# Side-chain chemistry at a nanobody interface with AseR

The target, the HTH-type transcriptional repressor AseR: MQPVTFFKALSDPTRLKLIIEISAHDCICVCDLIEKLEQPQPTISRHLSHLRKAGLVTSERKGTWMWYAIAPDLPQWCAETISHIELKDV

The starting nanobody: QWQLVESGGGLVQAGGSLRLSCTASGFTLSIFSIGWYRQTAGNEREWVAFITFRGKALYADSVKGRFTISRDNAKNTVYLQMNSLKPEDTAVYYCAAFSGREELVSWGQGTPVTVSS

Here is the predicted structure of the unmutated complex.
Amino acid sequence: MQPVTFFKALSDPTRLKLIIEISAHDCICVCDLIEKLEQPQPTISRHLSHLRKAGLVTSERKGTWMWYAIAPDLPQWCAETISHIELKDV
Amino acid sequence: QWQLVESGGGLVQAGGSLRLSCTASGFTLSIFSIGWYRQTAGNEREWVAFITFRGKALYADSVKGRFTISRDNAKNTVYLQMNSLKPEDTAVYYCAAFSGREELVSWGQGTPVTVSS
């Protein structure tokens, strides 16, 4: 992961909140992300697509819903950077 | 065959109320999240309210405290109660259904709302 790609993907308050919420779980349903961020599904889905295309998250269909997780190949320095950011500061 | 139909629009005086309905035919709304949007001429559709399949309601700042979204799964219908209407609420109102796979399933045809001063 190039640092510029990583930081560009997180240069948005919604995407920053999303990555923090996703990192707090093994995986999380898009339905929970909508409710936690209190934003409509198309907005949340657009930002999740941005994070996925940048390589920060992966998605999987589980039954009726899409589920998201931190990309398993995310470099350690990326994961550590995310871990230092608190939701209250976004 | 899968259709959403909006109804309940019309002409109302400022300060008045309207109740919009969004009814599905050909599919069951209970597993979908539903959004209400509105559009004025020459502009993009603006998000108004959203209700998750679990029943949690979300609102745009411009309508908080005045509009209420609810769902009645037995009637396959989502409602938008619009109170304390203002002339700036004048628009065509649309409902849309979203699957848990993050796909837009359908838009309705729209129901016009005019709020006169």
């Amino acid at each position: 992961m190039q640092p510029v790609t990583f930081f560009k993907a997180l240069s948005d308050p919604t995407r920053l909140k999303l990555i923090i919420e996703i990192s707090a779980h093994d995986c999380i349903c898009v339905c929970d992300l909508i409710e936690k961020l209190e934003q409509p599904q198309p907005t949340i889905s657009r930002h999740l697509s941005h994070l996925r295309k940048a390589g920060l998250v992966t998605s999987e269909r589980k039954g009726t819903w899409m589920w998201y997780a931190i990309a398993p190949d995310l470099p350690q320095w990326c994961a550590e950077t995310i871990s230092h950011i608190e939701l209250k500061d976004v | 065959q899968w259709q959403l139909v909006e109804s309940g629009g019309g002409l109302v005086q400022a300060g008045g109320s309207l109740r919009l309905s969004c009814t599905a035919s050909g599919f069951t709304l209970s597993i979908f999240s539903i959004g209400w949007y509105r559009q004025t001429a020459g502009n993009e559709r603006e998000w108004v309210a959203f209700i998750t399949f679990r029943g949690k309601a979300l609102y745009a700042d411009s309508v908080k405290g005045r509009f209420t979204i609810s769902r009645d799964n037995a009637k396959n219908t989502v409602y938008l109660q619009m109170n304390s209407l203002k002339p700036e609420d004048t628009a065509v109102y649309y409902c849309a259904a979203f699957s848990g796979r993050e796909e837009l399933v359908s838009w309705g045809q729209g129901t016009p709302v005019t709020v006169s001063s």

The site on AseR included an acidic patch (D32, E35, E38) beside C31, a stretch from P40 to S45, and a hairpin carrying R61, W65, M66 and Y68. Numbering runs sequentially along each chain, without an antibody scheme.

Every structure and binding outcome here came from computation rather than experiment. Each design was made from the best one so far, called the baseline, and compared with it.

## CDR1 and CDR3 around the hairpin and Q41

The I31D variant of the binder was predicted to gain affinity and became the baseline. In CDR1, I31 had only grazed target W65, and D31 made no lasting contact, so the contacts did not explain the gain.

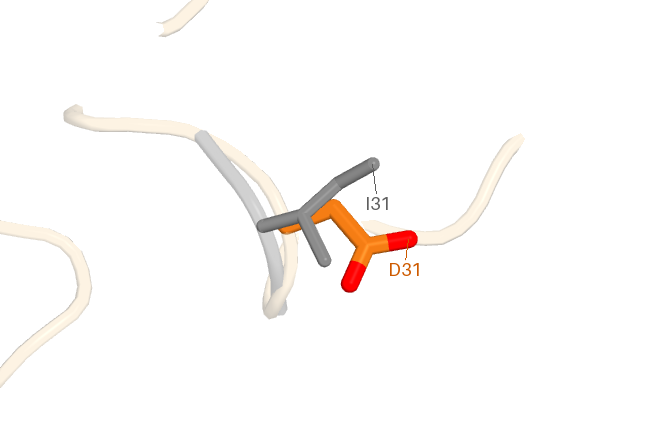
I31D, with the old side chain gray and the new one orange; target residues, blue in other close-ups, are too distant to appear. Dashes in these pictures mark polar contacts in a single prediction; the description keeps to bonds found in a majority of the models.

Judged against the baseline, the R101D variant's modelled hold was looser. In CDR3, R101 had rested against target R61 despite their like charges. Aspartate turned that pairing into a salt bridge, yet this apparently sensible repair brought no benefit and was dropped.

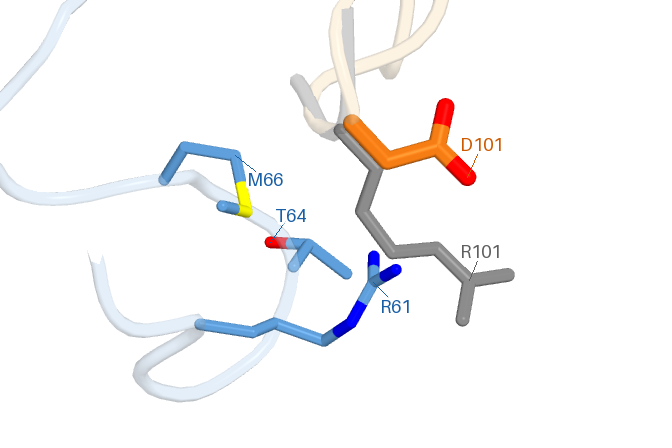
R101D beside target R61, T64 and M66.

For the design combining S33N, F53V and F98Y, predicted binding improved, and all three were carried forward. N33 in CDR1 hydrogen-bonded to target Q41, which serine had scarcely reached. V53 in CDR2 kept target W65 but lost C31, while Y98 in CDR3 still lay against target Q41 and P42. The new bond may have helped, but no replacement was tested separately.

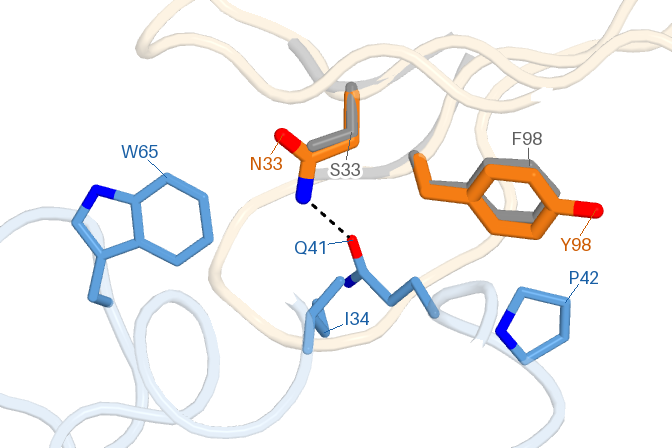
F98Y and S33N among target I34, Q41, P42 and W65.

Pairing R101D with L104D gave a negative computed binding outlook, and neither was kept. D101 formed a salt bridge with target R61, while position 104 had no stable contact before or after. Binder G100 lost its backbone hydrogen bond to target M66, and binder E102 lost its contact with V30 and bond to S45. These losses perhaps outweighed new contacts from binder N33 and E102 to target W65 and R52, respectively.

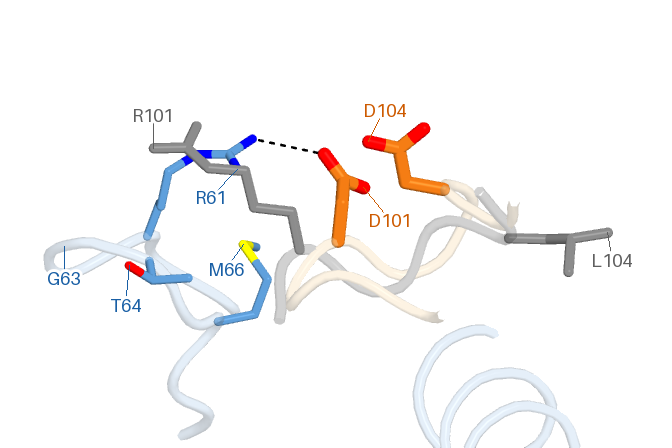
R101D and L104D with target R61, G63, T64 and M66.

Tried alone on this baseline, R101D was expected to leave affinity about the same and was not adopted. D101 touched target M66 instead of R61, and binder N33 reached W65, but binder E102 lost its bond to S45. Gains and losses may have cancelled.

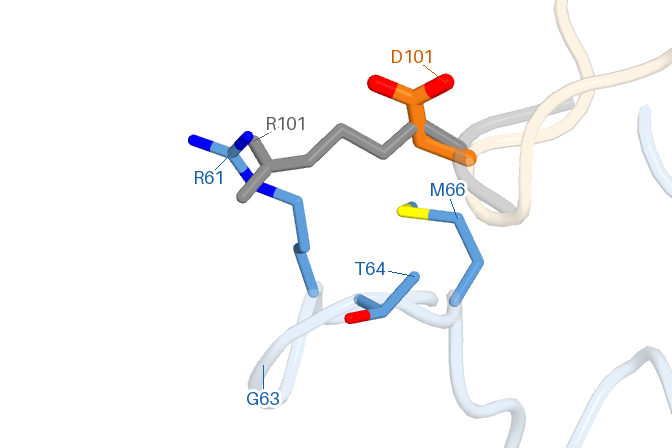
R101D near target R61, G63, T64 and M66.

The Y98N variant's predicted hold was far looser than the baseline's, so tyrosine stayed. Both side chains touched target Q41 and P42, leaving no change of partners to explain the drop. A small amide plausibly covered that surface less well than an aromatic ring, which stacks readily against proline.

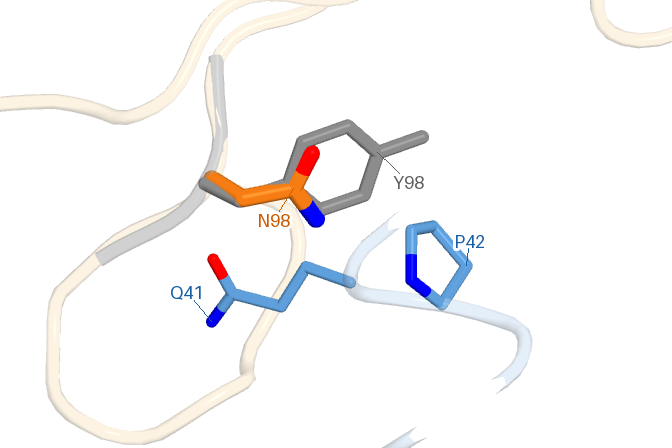
Y98N against target Q41 and P42.

## CDR2 and CDR1 along the C31 to Q41 stretch

With L58N, modelled binding deteriorated, and leucine was retained. This CDR2 residue had leaned on target E38 and Q39, whereas asparagine reached only E38. Even polar side chains have nonpolar stems, which leucine probably covered better.

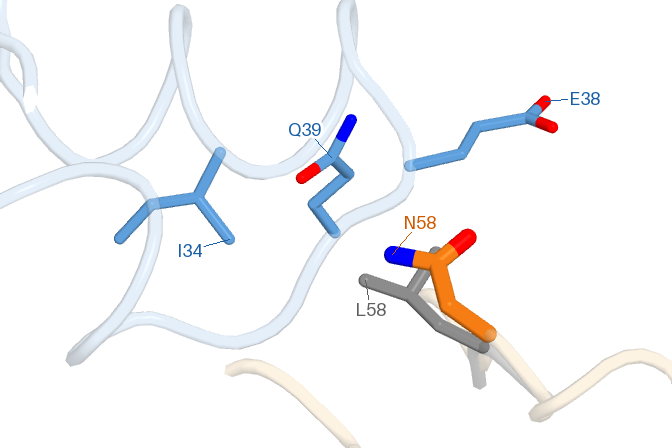
L58N beside target I34, E38 and Q39.

The predicted binding outlook for N33H was positive, and it entered the baseline. Histidine gave up the hydrogen bond to target Q41 and settled against C31 and W65. Target Q41 also lost a bond to the backbone of binder S99 but gained contact with binder E102. Fitting a ring against cysteine and tryptophan apparently mattered more than the lost bonds.

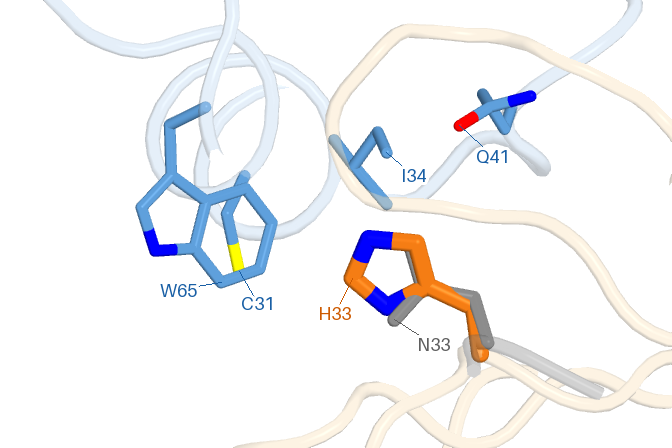
N33H among target C31, I34, Q41 and W65.

## CDR3 between S45 and the hairpin

The E102D variant was predicted to lose much affinity and was discarded. Glutamate had touched target V30, Q41, M66 and Y68 while hydrogen-bonding to S45 and Y68. Aspartate, one methylene shorter, kept those bonds but nestled only against S45. New contacts from binder H33 and S99 did not compensate, suggesting that glutamate's reach mattered.

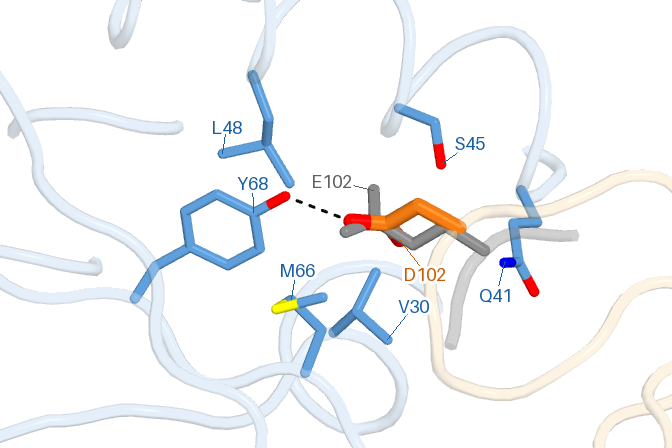
E102D with target V30, Q41, S45, M66 and Y68.

With L29I, R101D and E102D together, the computed hold was far looser, and the baseline stood. No reliable bound arrangement emerged, so the new contacts could not be read. L29 in CDR1 had lacked a stable target partner. E102D had already fared badly alone, making it a plausible contributor.

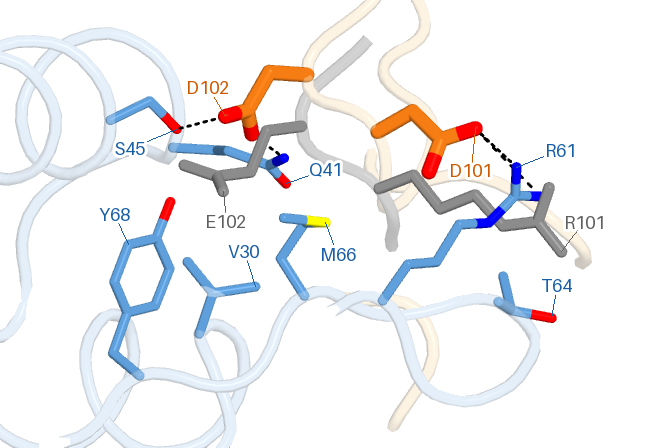
E102D and R101D with target residues including S45, R61, M66 and Y68.

For R101D alone on the H33 baseline, predicted binding deteriorated sharply, and arginine stayed. R101 by then also hydrogen-bonded to the backbone of target G63, whereas D101 touched only M66. Target Q41 gained a bond to binder H33 but lost contact with binder Y98. Losing the G63 bond may explain why the same replacement cost more in this setting.

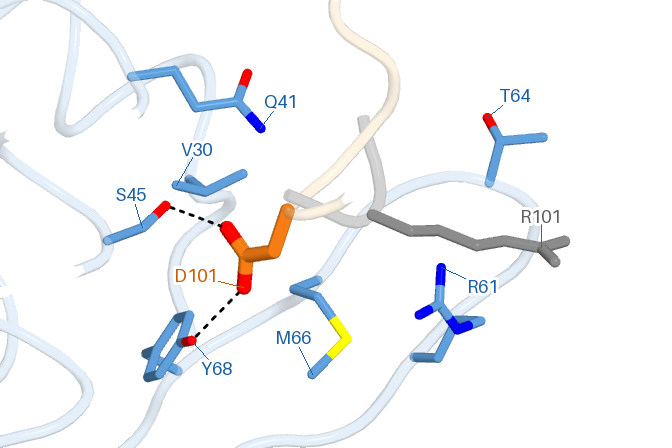
R101D with target residues including Q41, R61, T64 and M66.

Combining Y98W and R101Y gave a positive modelled binding outlook, and both joined the baseline. W98 kept target Q41 and P42 covered. Y101 lay along target R61, G63, T64 and W65, preserving the G63 backbone bond without placing a positive charge beside R61. Either ring, or both, could have supplied the gain.

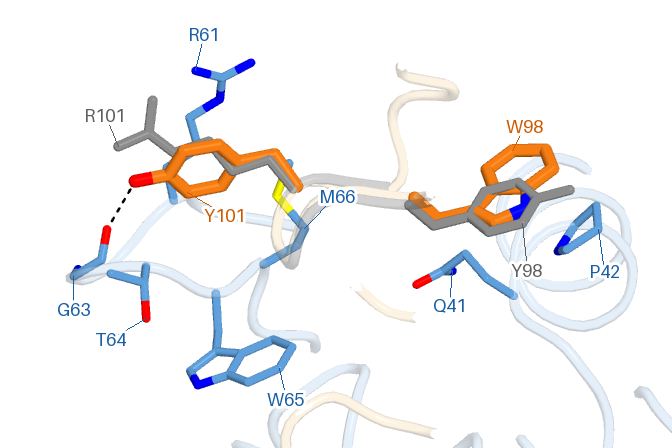
R101Y and Y98W with target Q41, P42, R61 and G63 through M66.

The E102L variant was expected to lose a great deal of affinity, so glutamate remained. Leucine touched target V30, I34 and S45, but its side chain could not hydrogen-bond to S45 or Y68. Binder F50, L58 and W98 also shed contacts, although Y37 and Y101 gained some. Taken with E102D, this suggested that the position needed both length and a polar tip.

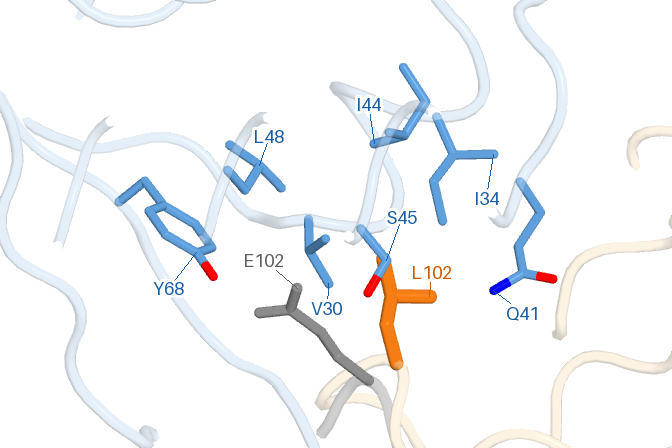
E102L among target residues including V30, I34, S45 and Y68.

## The acidic patch and the hairpin turn

Against the baseline, the R54Y variant's predicted hold was much looser, and it was set aside. In CDR2, R54 had formed salt bridges with target D32 and E35. Tyrosine kept the contact with C31 and added W65, but the bridges vanished, as did binder T52's hydrogen bond to E35. A neutral ring seemed a poor substitute for a positive charge at this patch.

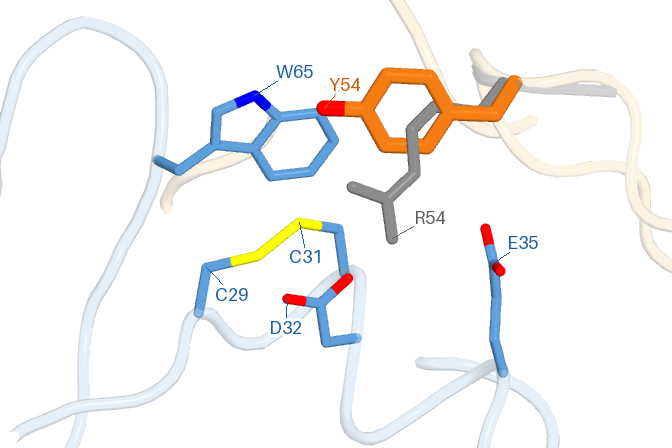
R54Y beside target C29, C31, D32, E35 and W65.

For Y101F with E103I, computed binding deteriorated greatly, and neither was kept. Phenylalanine touched the same hairpin residues but lacked the hydroxyl to bond with target G63. Isoleucine abolished the salt bridge from binder E103 to target R61 and found no lasting partner. Either polar loss could have been responsible.

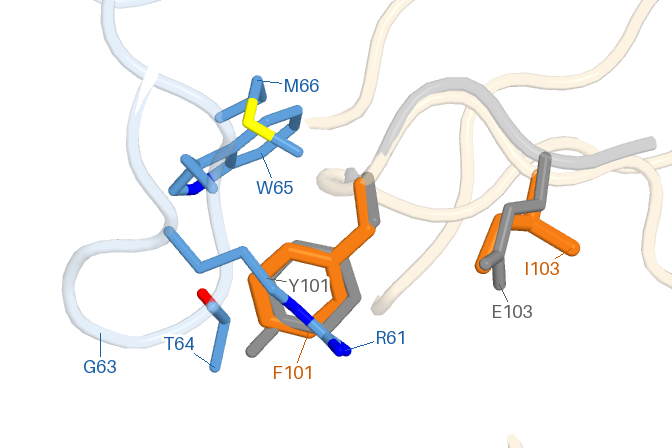
Y101F and E103I with target R61 and G63 through M66.

The predicted binding outlook for Y101E was strongly negative, so tyrosine remained. The variant could not be placed confidently on AseR, leaving the cause uncertain. Glutamate might have complemented target R61 in charge, but it removed the ring that had covered the turn.

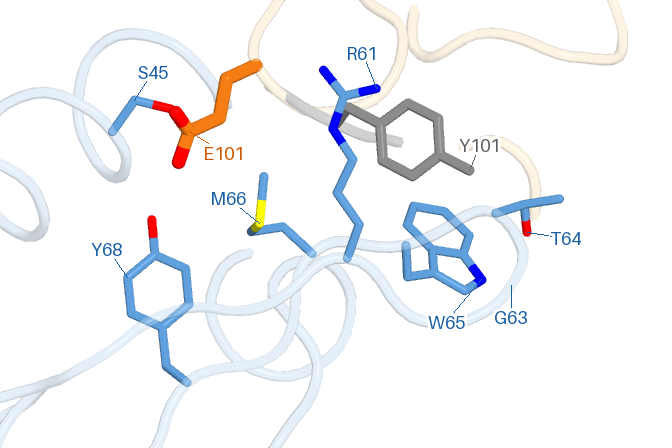
Y101E, laid onto the earlier design's pose, with target residues including R61, G63, T64 and W65.

## What AseR wants from a binder

The best design was the one that introduced Y98W and R101Y. Relative to the start it carried I31D, S33H, F53V, F98W and R101Y, and it was predicted to bind far better, with a confidently modelled interface.

Its sequence: QWQLVESGGGLVQAGGSLRLSCTASGFTLSDFHIGWYRQTAGNEREWVAFITVRGKALYADSVKGRFTISRDNAKNTVYLQMNSLKPEDTAVYYCAAWSGYEELVSWGQGTPVTVSS

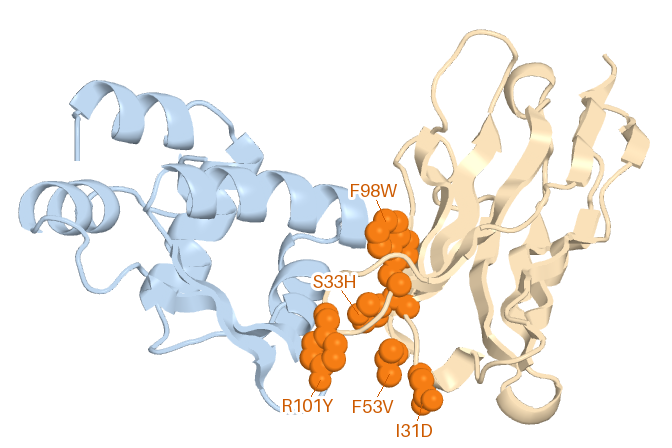
The whole final complex, with AseR pale blue, the binder pale orange and side chains that differ from the start as orange spheres.

In CDR3, the predictions favored an aromatic ring at 98 over target Q41 and P42, and glutamate at 102 reaching S45 and Y68. They also favored tyrosine at 101 along the hairpin and E103 paired with target R61, though that evidence came mostly from combined replacements. Binder G100 supplied a backbone bond to target M66.

Elsewhere they favored histidine at 33 against target C31 and W65, arginine at 54 facing D32 and E35, and leucine at 58 over E38 and Q39. Binder W47, F50, T52 and K56 supported the interface but were never varied.

The predictions argued against shortening E102 or making it nonpolar, trading R54 for a neutral ring, and putting a small amide at 58 or 98. An acid at 101 never improved predicted binding, however inviting the neighboring target R61 looked.